Editing a minibinder against a Prevotella DUF3127 protein

The target was a DUF3127 domain-containing protein from Prevotella sp. P2-180, possibly just one domain of it: MQVIAKIEKWAQQPDVQTQNGMTSKAQVVLRFPGGRNAEGFVGTVFGAVAGKPLAVGTIVVADVHFATHEYDGKVYQDVNIFDLMPLKSPQQ

The starting design was an 87-residue helical minibinder: DEDEIAAVLEALFDEDYPDWLDDAMDAFDAGEEPDLPPRYRRHRAAIREILTSLRGIRREARRRGKPLSLRQAFQALALHGDPAANA

Predicted starting complex, target first:
């Protein structure tokens, strides 16, 4: 799904082994519009997006995939961000 | 004039997503006068600037391969105007 959010912070993580070799991984906190009580979420980015993080405060279009998986009788949430496209304001 | 635009934007963001915004954009795109709620009728110039900004956001995103709905463009505009965003 495609969402509009602001980059609030980054947390780099160790590179991960994939079928195609090592790739960059990072966590990003995205903040929705909403003023004082704006909601947000953390997602995981891979590859070039993780390797060259956009600046904090950048407004982005994010391609987000929300998935669940089960392990040992517990349910986990996966939040994967496959792309972050920076937007510029046409004013200011 | 910029103070008026800022005040109108603040009011619009408090409404979350104005229920008249889609029809207003359609009228604006057709070159027609948008049908505005009474509280915004005295702010037609500011509303036109805001509609222009929303259209610009959508055109740029489409050009870059990520077309946006009007609601998503409005969200982008709200994030740009957020006081915490500019700190």
């Amino acid at each position: 799904m495609q969402v509009i959010a602001k980059i609030e912070k980054w947390a780099q993580q160790p590179d991960v082994q994939t079928q195609n070799g090592m790739t960059s991984k990072a966590q990003v906190v995205l903040r929705f519009p909403g003023g004082r009580n704006a909601e947000g979420f953390v997602g995981t980015v891979f590859g070039a997006v993780a390797g060259k993080p956009l600046a904090v405060g950048t407004i982005v279009v994010a391609d987000v995939h929300f998935a669940t998986h089960e392990y040992d009788g517990k349910v986990y949430q996966d939040v994967n961000i496959f792309d972050l496209m920076p937007l510029k304001s046409p004013q200011q | 004039d910029e103070d008026e635009i800022a005040a109108v934007l603040e009011a619009l963001f408090d409404e979350d997503y104005p229920d008249w915004l889609d029809d207003a954009m359609d009228a604006f795109d057709a070159g027609e006068e948008p049908d505005l709620p009474p509280r915004y009728r005295r702010h037609r110039a500011a509303i036109r600037e805001i509609l222009t900004s929303l259209r610009g956001i959508r055109r740029e995103a489409r050009r870059r391969g990520k077309p946006l709905s009007l609601r998503q463009a409005f969200q982008a505009l709200a994030l740009h105007g957020d006081p915490a965003a500019n700190a």

The site on the target comprised strand residues, including I4, I59, V61, M85 and the acidic D63 and D83, together with loops around P33 and from L87 to Q92. The binder met it with helices 3 and 4, the loop between them, and its tail. Every structure here was computed, and every change in binding was a prediction rather than a measurement. Each mutant was built from, and compared with, the best design so far, the incumbent.

We begin in the binder's helix 3, with S53→A/A61→G/R64→Q. S53 had grazed target P90 and Q91, and A61 target M85 and L87, while R64 lay against M85 and hydrogen-bonded to the backbone of P86. The mutant was predicted to bind much more weakly, with no reliable placement on the target. Glutamine may have lacked arginine's reach, and glycine tends to destabilize helices.

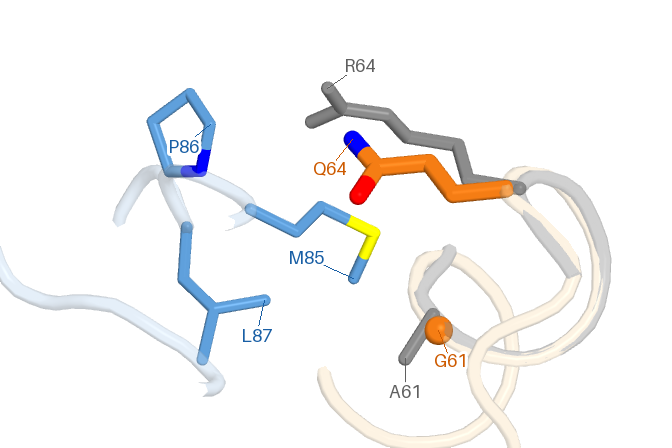
R64→Q and A61→G laid onto the incumbent's pose near target M85, P86 and L87, with old side chains gray, new ones orange and target residues blue. Only one of the repeated predictions is pictured each time, with dashes for its possible hydrogen bonds; the discussion ignores those that don't recur across predictions.

In A61→R/A85→E, charges replaced binder alanines that had sat near target M85 and L87 and against target K6, respectively. Predicted binding was far weaker, and the pose was uncertain. Arginine may have crowded a nonpolar spot, and any attraction between the glutamate and K6 was apparently not enough.

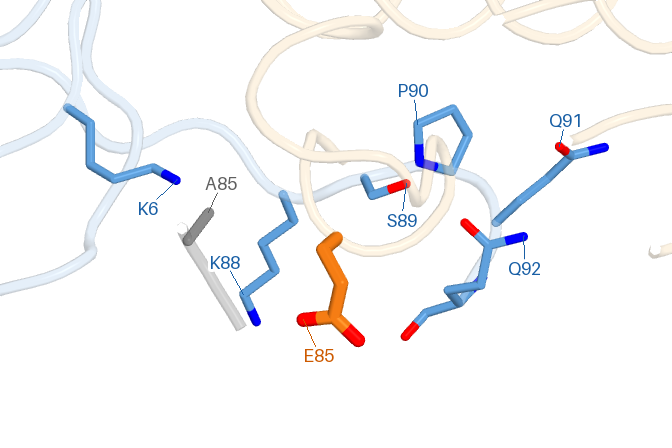
A85→E laid onto the incumbent's pose, with target K6 and K88 through Q92.

R64→E/K66→M/P67→E altered the binder's link to target M85 and P86 and the loop just beyond. There, K66 had rested on target V61, D83 and M85, forming salt bridges with D63 and D83, and the backbone of P67 had hydrogen-bonded to target Q2. This mutant was predicted to bind more weakly. No dependable complex emerged, plausibly because positive charges had been removed and negative ones added near the target's aspartates.

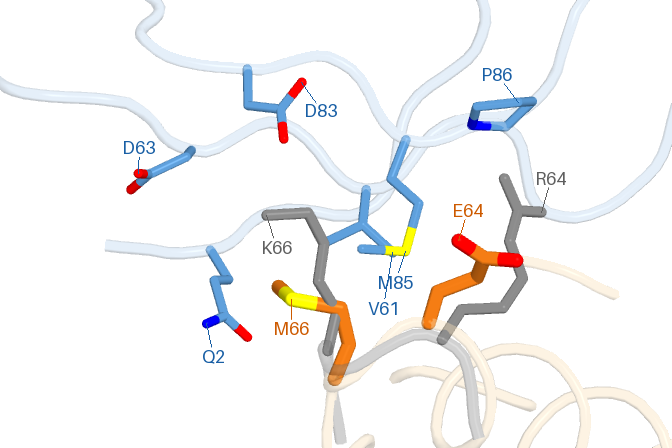
K66→M and R64→E beside target D63, D83, M85 and P86.

In helix 4 came L79→W/H80→L. Binder L79 had nestled among target I4, A5, P33 and I59, with a backbone hydrogen bond to K6. Binder H80 had touched target I59 and S89, hydrogen-bonding to the serine. The prediction was for much weaker binding, without a settled pose. Tryptophan may have been too large for the leucine's niche, though its effect could not be separated from the histidine's removal.

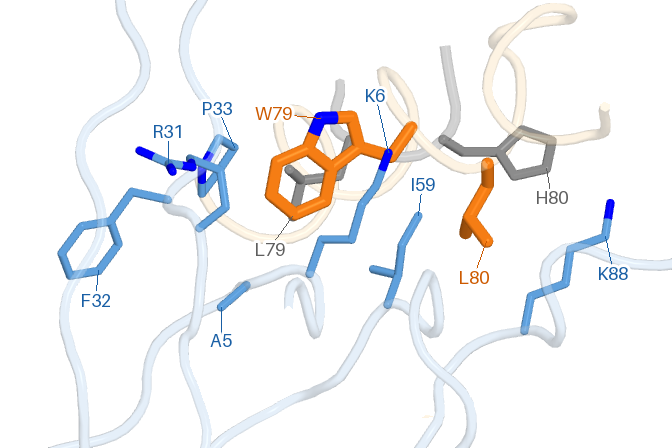
L79→W and H80→L among target A5, K6, F32, P33 and I59.

K66→E/L68→V reversed the binder charge that paired with target D63 and D83, and shortened a leucine lying on target I4 and V61. The mutant was expected to bind far more weakly and could not be placed with confidence. Repulsion between the glutamate and the aspartates was a likely contributor.

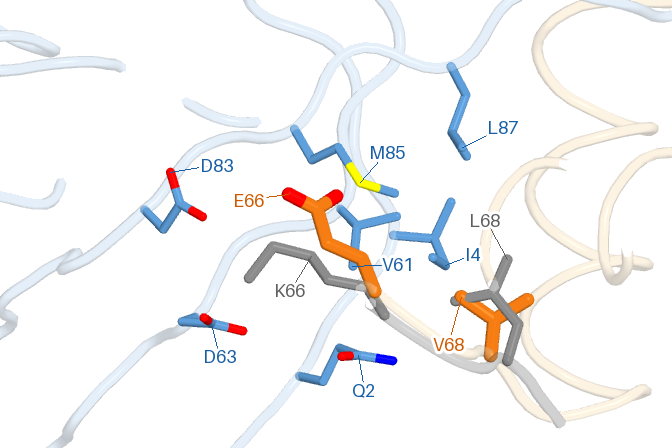
K66→E and L68→V laid onto the incumbent's pose near target I4, V61, D63 and D83.

E60→D/H80→F shortened a helix 3 residue that had no lasting target contact and replaced the histidine beside target I59 and S89. It was predicted to bind much more tightly and became the incumbent, carrying both edits forward. Binder F80 gave up the hydrogen bond but spread across target I59, L87, K88, S89 and P90. Binder S53 now settled against P90, while D60 only brushed K88. A nonpolar ring probably suited this largely hydrophobic patch, although neither edit was tested alone.

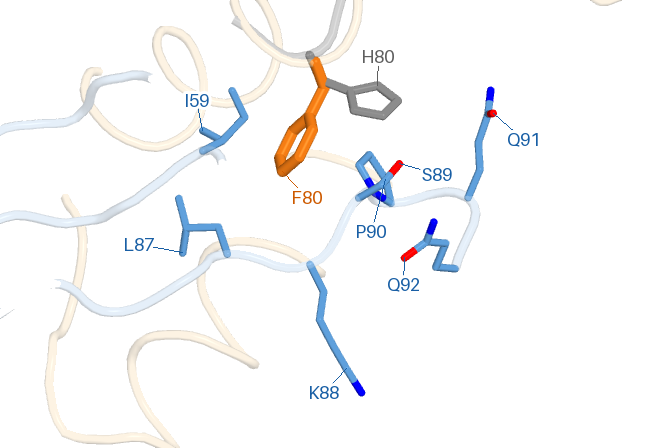
H80→F with target I59 and L87 through Q92.

Q72→M/F80→M changed that ring along with a helix 4 glutamine, which had touched target I4 and hydrogen-bonded to the backbone of Q2. Binding was predicted to weaken. Binder M72 touched Q2 and I4 but could not make the side-chain hydrogen bond, and binder P67 lost its own bond to Q2. M80 retained only target L87 and S89. Losses at either end of the site could have been responsible.

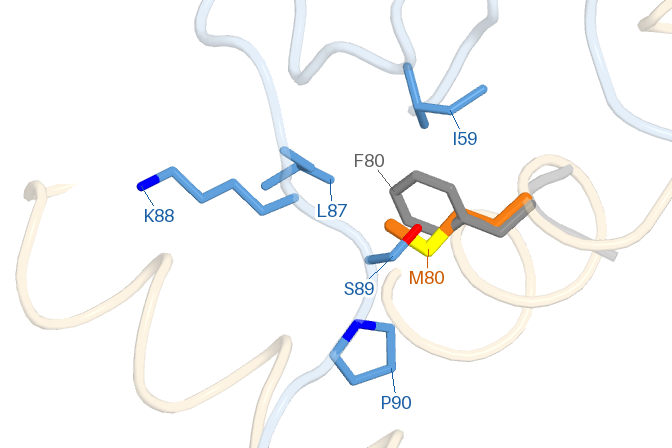
F80→M with target I59 and L87 through P90.

K66→R/F80→M exchanged the binder lysine bridging target D63 and D83, and again the ring covering I59 and the L87 to P90 stretch. This mutant was also predicted to bind more weakly. R66 kept the lysine's packing and the D83 salt bridge but missed D63, while M80 fell short of K88 and P90. Side-chain shape seemed to matter even with charge or hydrophobicity preserved.

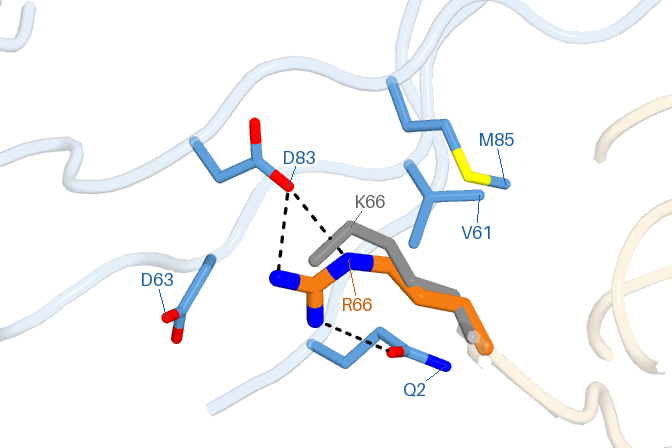
K66→R beside target V61, D63, D83 and M85.

L21→F/E49→R/G56→E involved binder positions in helices 2 and 3 with no persistent target contact. Predicted binding was essentially unchanged, and the incumbent stayed. F21 and R49 remained clear of the target and E56 just skimmed its P90, so the interface had changed little.

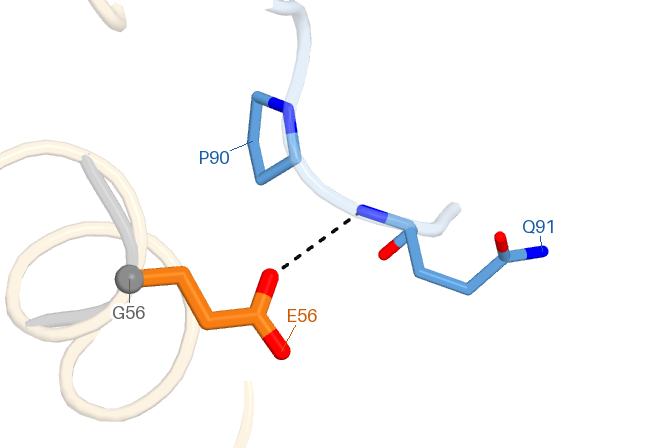
G56→E near target P90 and Q91.

L68→V/A85→V trimmed the binder leucine on target I4 and V61 and enlarged the tail alanine, whose backbone in this incumbent hydrogen-bonded to target K6. The mutant was predicted to bind more weakly. V68 reached V61 but not I4, and V85 leaned on K6 without the hydrogen bond. Binder K66 also lost target D63, and binder S53 and I57 left target P90, suggesting that the binder had shifted as a whole.

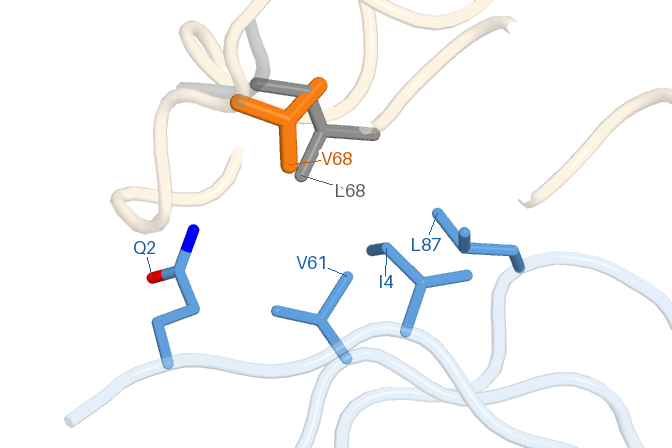
L68→V with target Q2, I4, V61 and L87.

L77→V/A85→E changed a helix 4 leucine that grazed target P90 and the same alanine bonded to target K6. Weaker binding was the prediction. Binder E85 kept the backbone bond but formed no salt bridge with K6. V77 lost touch with the target, binder S53 and I57 came off P90, and F80 came off target S89. The leucine may have helped support the packing against that target loop.

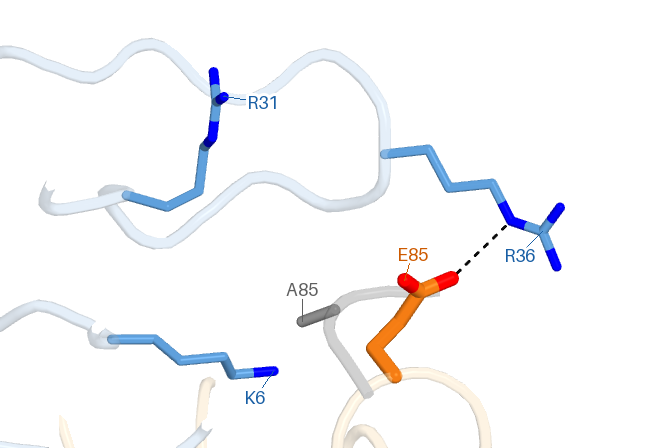
A85→E with target K6, R31 and R36.

L79→H/F80→M replaced the binder leucine on target I4, A5, P33 and I59 and the neighboring ring on the target's L87 to P90 stretch. The pair was predicted to bind far more weakly. H79 gained target K6, F32 and a hydrogen bond to the R31 backbone but lost I4, and M80 again missed K88 and P90. The drop exceeded those of the other M80 mutants, hinting at a cost for putting polar histidine in a hydrophobic niche.

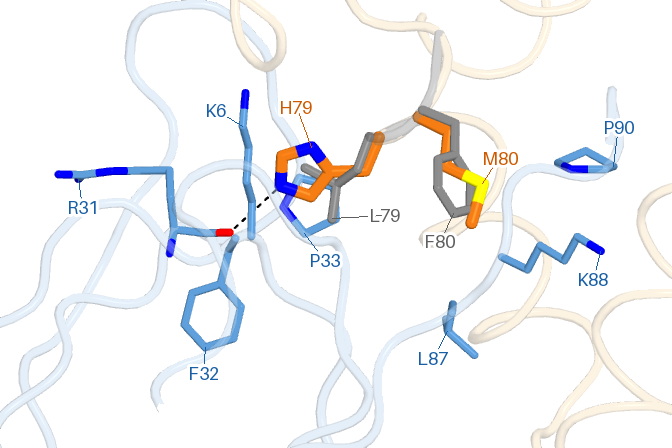
L79→H and F80→M with target K6, R31, F32, P33, L87 and P90.

R64→Y/F80→N changed the binder arginine on target M85 and P86, and the phenylalanine spanning I59 to the P90 loop. Predicted binding fell sharply, and the models gave no trustworthy pose. Small, polar asparagine was unlikely to cover the ring's patch, and tyrosine may not have reproduced the arginine's hydrogen bond.

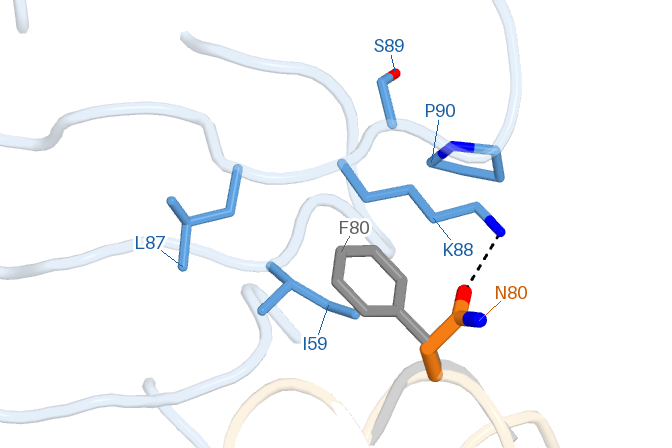
F80→N with target I59 and L87 through P90.

R64→Q/L79→F/F80→L revisited the binder's hydrogen bond to target P86 and the helix 4 pair flanking target I59. This combination was expected to bind much more weakly. Q64 kept M85 but lost the P86 bond, and L80 lost target L87. F79 added target K6 and F32 to the leucine's partners, so broader contact there did not ensure a better design.

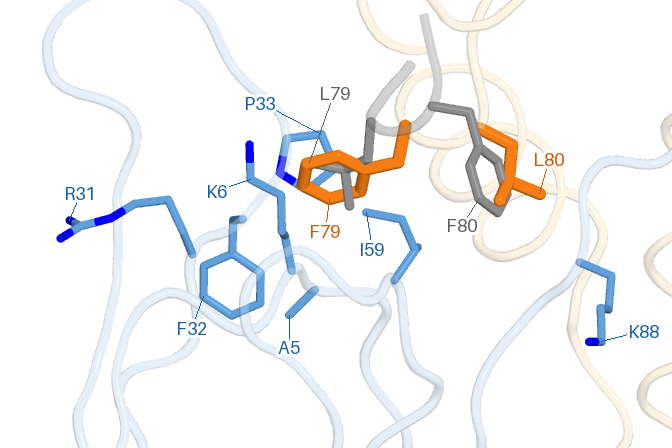
L79→F and F80→L among target A5, K6, F32, P33, I59 and K88.

K66→Q/L77→E/A85→D removed the binder's charge at target D63 and D83 and put acids at positions that had bordered target P90 and K6. The mutant was predicted to bind far more weakly, its position on the target unresolved. Glutamine could not form salt bridges, and glutamate may have disturbed the packing around position 77.

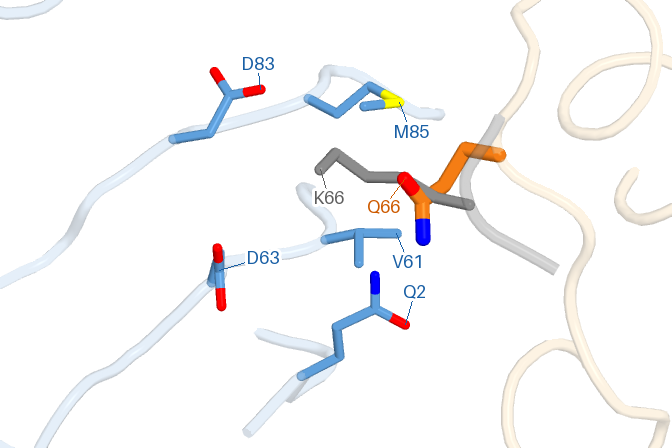
K66→Q beside target V61, D63, D83 and M85.

In Q72→Y/A76→D, the binder glutamine had engaged target Q2 and I4, and the alanine had lightly touched target I4, I59 and L87. Much weaker binding was predicted, again without a credible pose. Aspartate would have faced hydrocarbon side chains, and tyrosine probably could not preserve the bond to Q2.

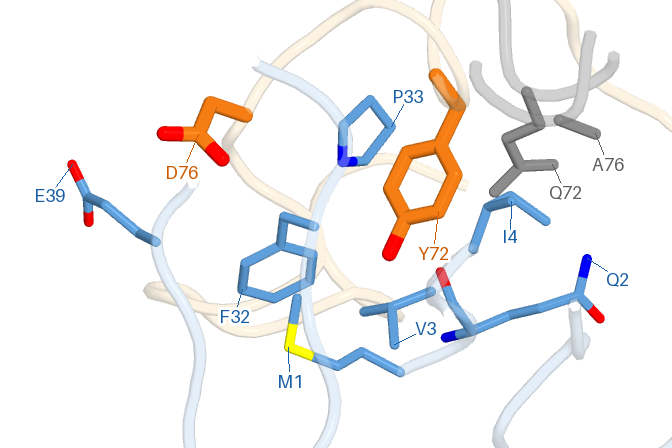
Q72→Y and A76→D laid onto the incumbent's pose near target Q2, I4, F32 and P33.

S53→T/A76→F/A85→N enlarged the binder's serine on target P90, its alanine facing target I4, I59 and L87, and its alanine at target K6. The result was a large predicted weakening and no well-defined complex. Phenylalanine was hydrophobic like its surroundings but may not have fitted, although the other edits could also have contributed.

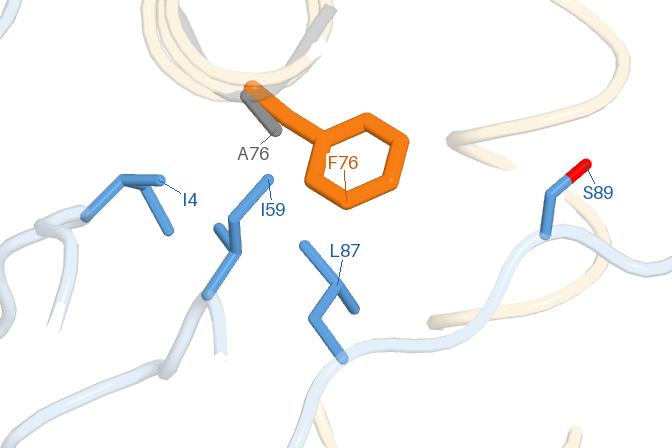
A76→F among target I4, I59, L87 and S89.

I5→R/E49→R/G56→E combined a helix 1 edit with helix 3 edits seen earlier, all at binder positions lacking regular target contact. It was predicted to bind more tightly and became the incumbent, with every edit retained. Binder E56 now rested on target P90 and hydrogen-bonded to the Q91 backbone, R49 brushed target Q92, and R5 stayed away. The added hold on the loop may have helped. Yet the same helix 3 edits had brought no gain alongside L21→F, and the contacts did not explain why those distant partners mattered.

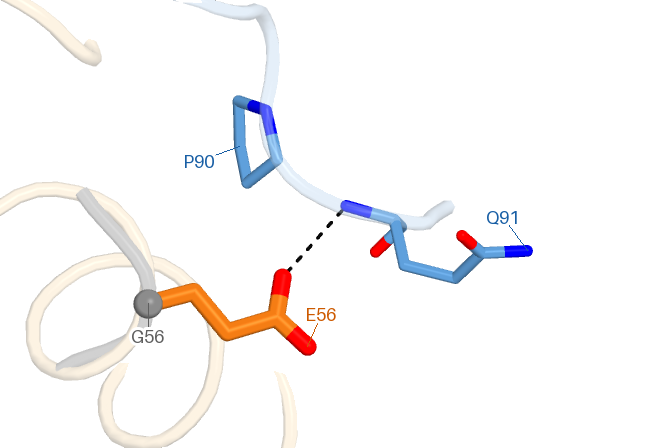
G56→E with target P90 and Q91.

K66→L/L77→M/F80→L changed the binder lysine at target D63 and D83, the leucine near target P90, and the ring over I59 and L87 to P90. The mutant was predicted to bind much more weakly and found no convincing pose. Leucine at 66 would have left the aspartates without their partner, while leucine at 80 offered less surface than the ring.

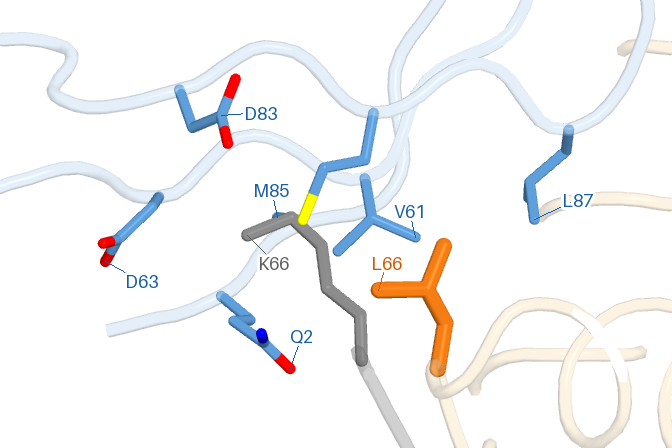
K66→L beside target V61, D63, D83 and M85.

The best design overall carried I5→R/E49→R/G56→E/E60→D/H80→F. It had a confidently modelled interface and was predicted to bind much more tightly than the start.

Its sequence was: DEDERAAVLEALFDEDYPDWLDDAMDAFDAGEEPDLPPRYRRHRAAIRRILTSLREIRRDARRRGKPLSLRQAFQALALFGDPAANA

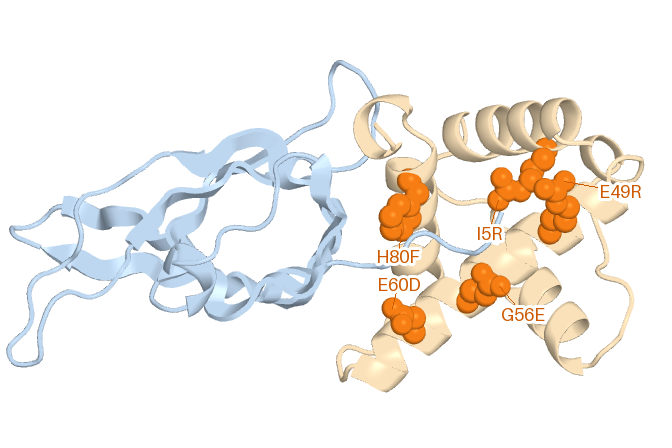
The final complex, with the target pale blue, the binder pale orange and side chains that differ from the start as orange spheres.

So what did this target want? Edits always came in groups, so preferences at single positions remained inferences. The predictions favored a hydrophobic center, with binder L68 on target I4 and V61, L79 among I4, A5, P33 and I59, and an aromatic F80 across I59 and L87 to P90. Around it they favored specific polar partners: binder K66 for target D63 and D83, R64 for the P86 backbone, and Q72 and the P67 backbone for Q2. Binder Q75 on target I4 and P33, and S53 and I57 on P90, completed the interface, with E56 a possible bonus at P90 and Q91.

The predictions disfavored mutants that removed or reversed the binder's charge at 64 or 66, shortened the leucines at 68 or 77, or put bulk or charge in place of the alanines at 61, 76 or 85. Aromatic replacements for L79 also fared poorly, as did giving up the ring at 80 for methionine, leucine or asparagine.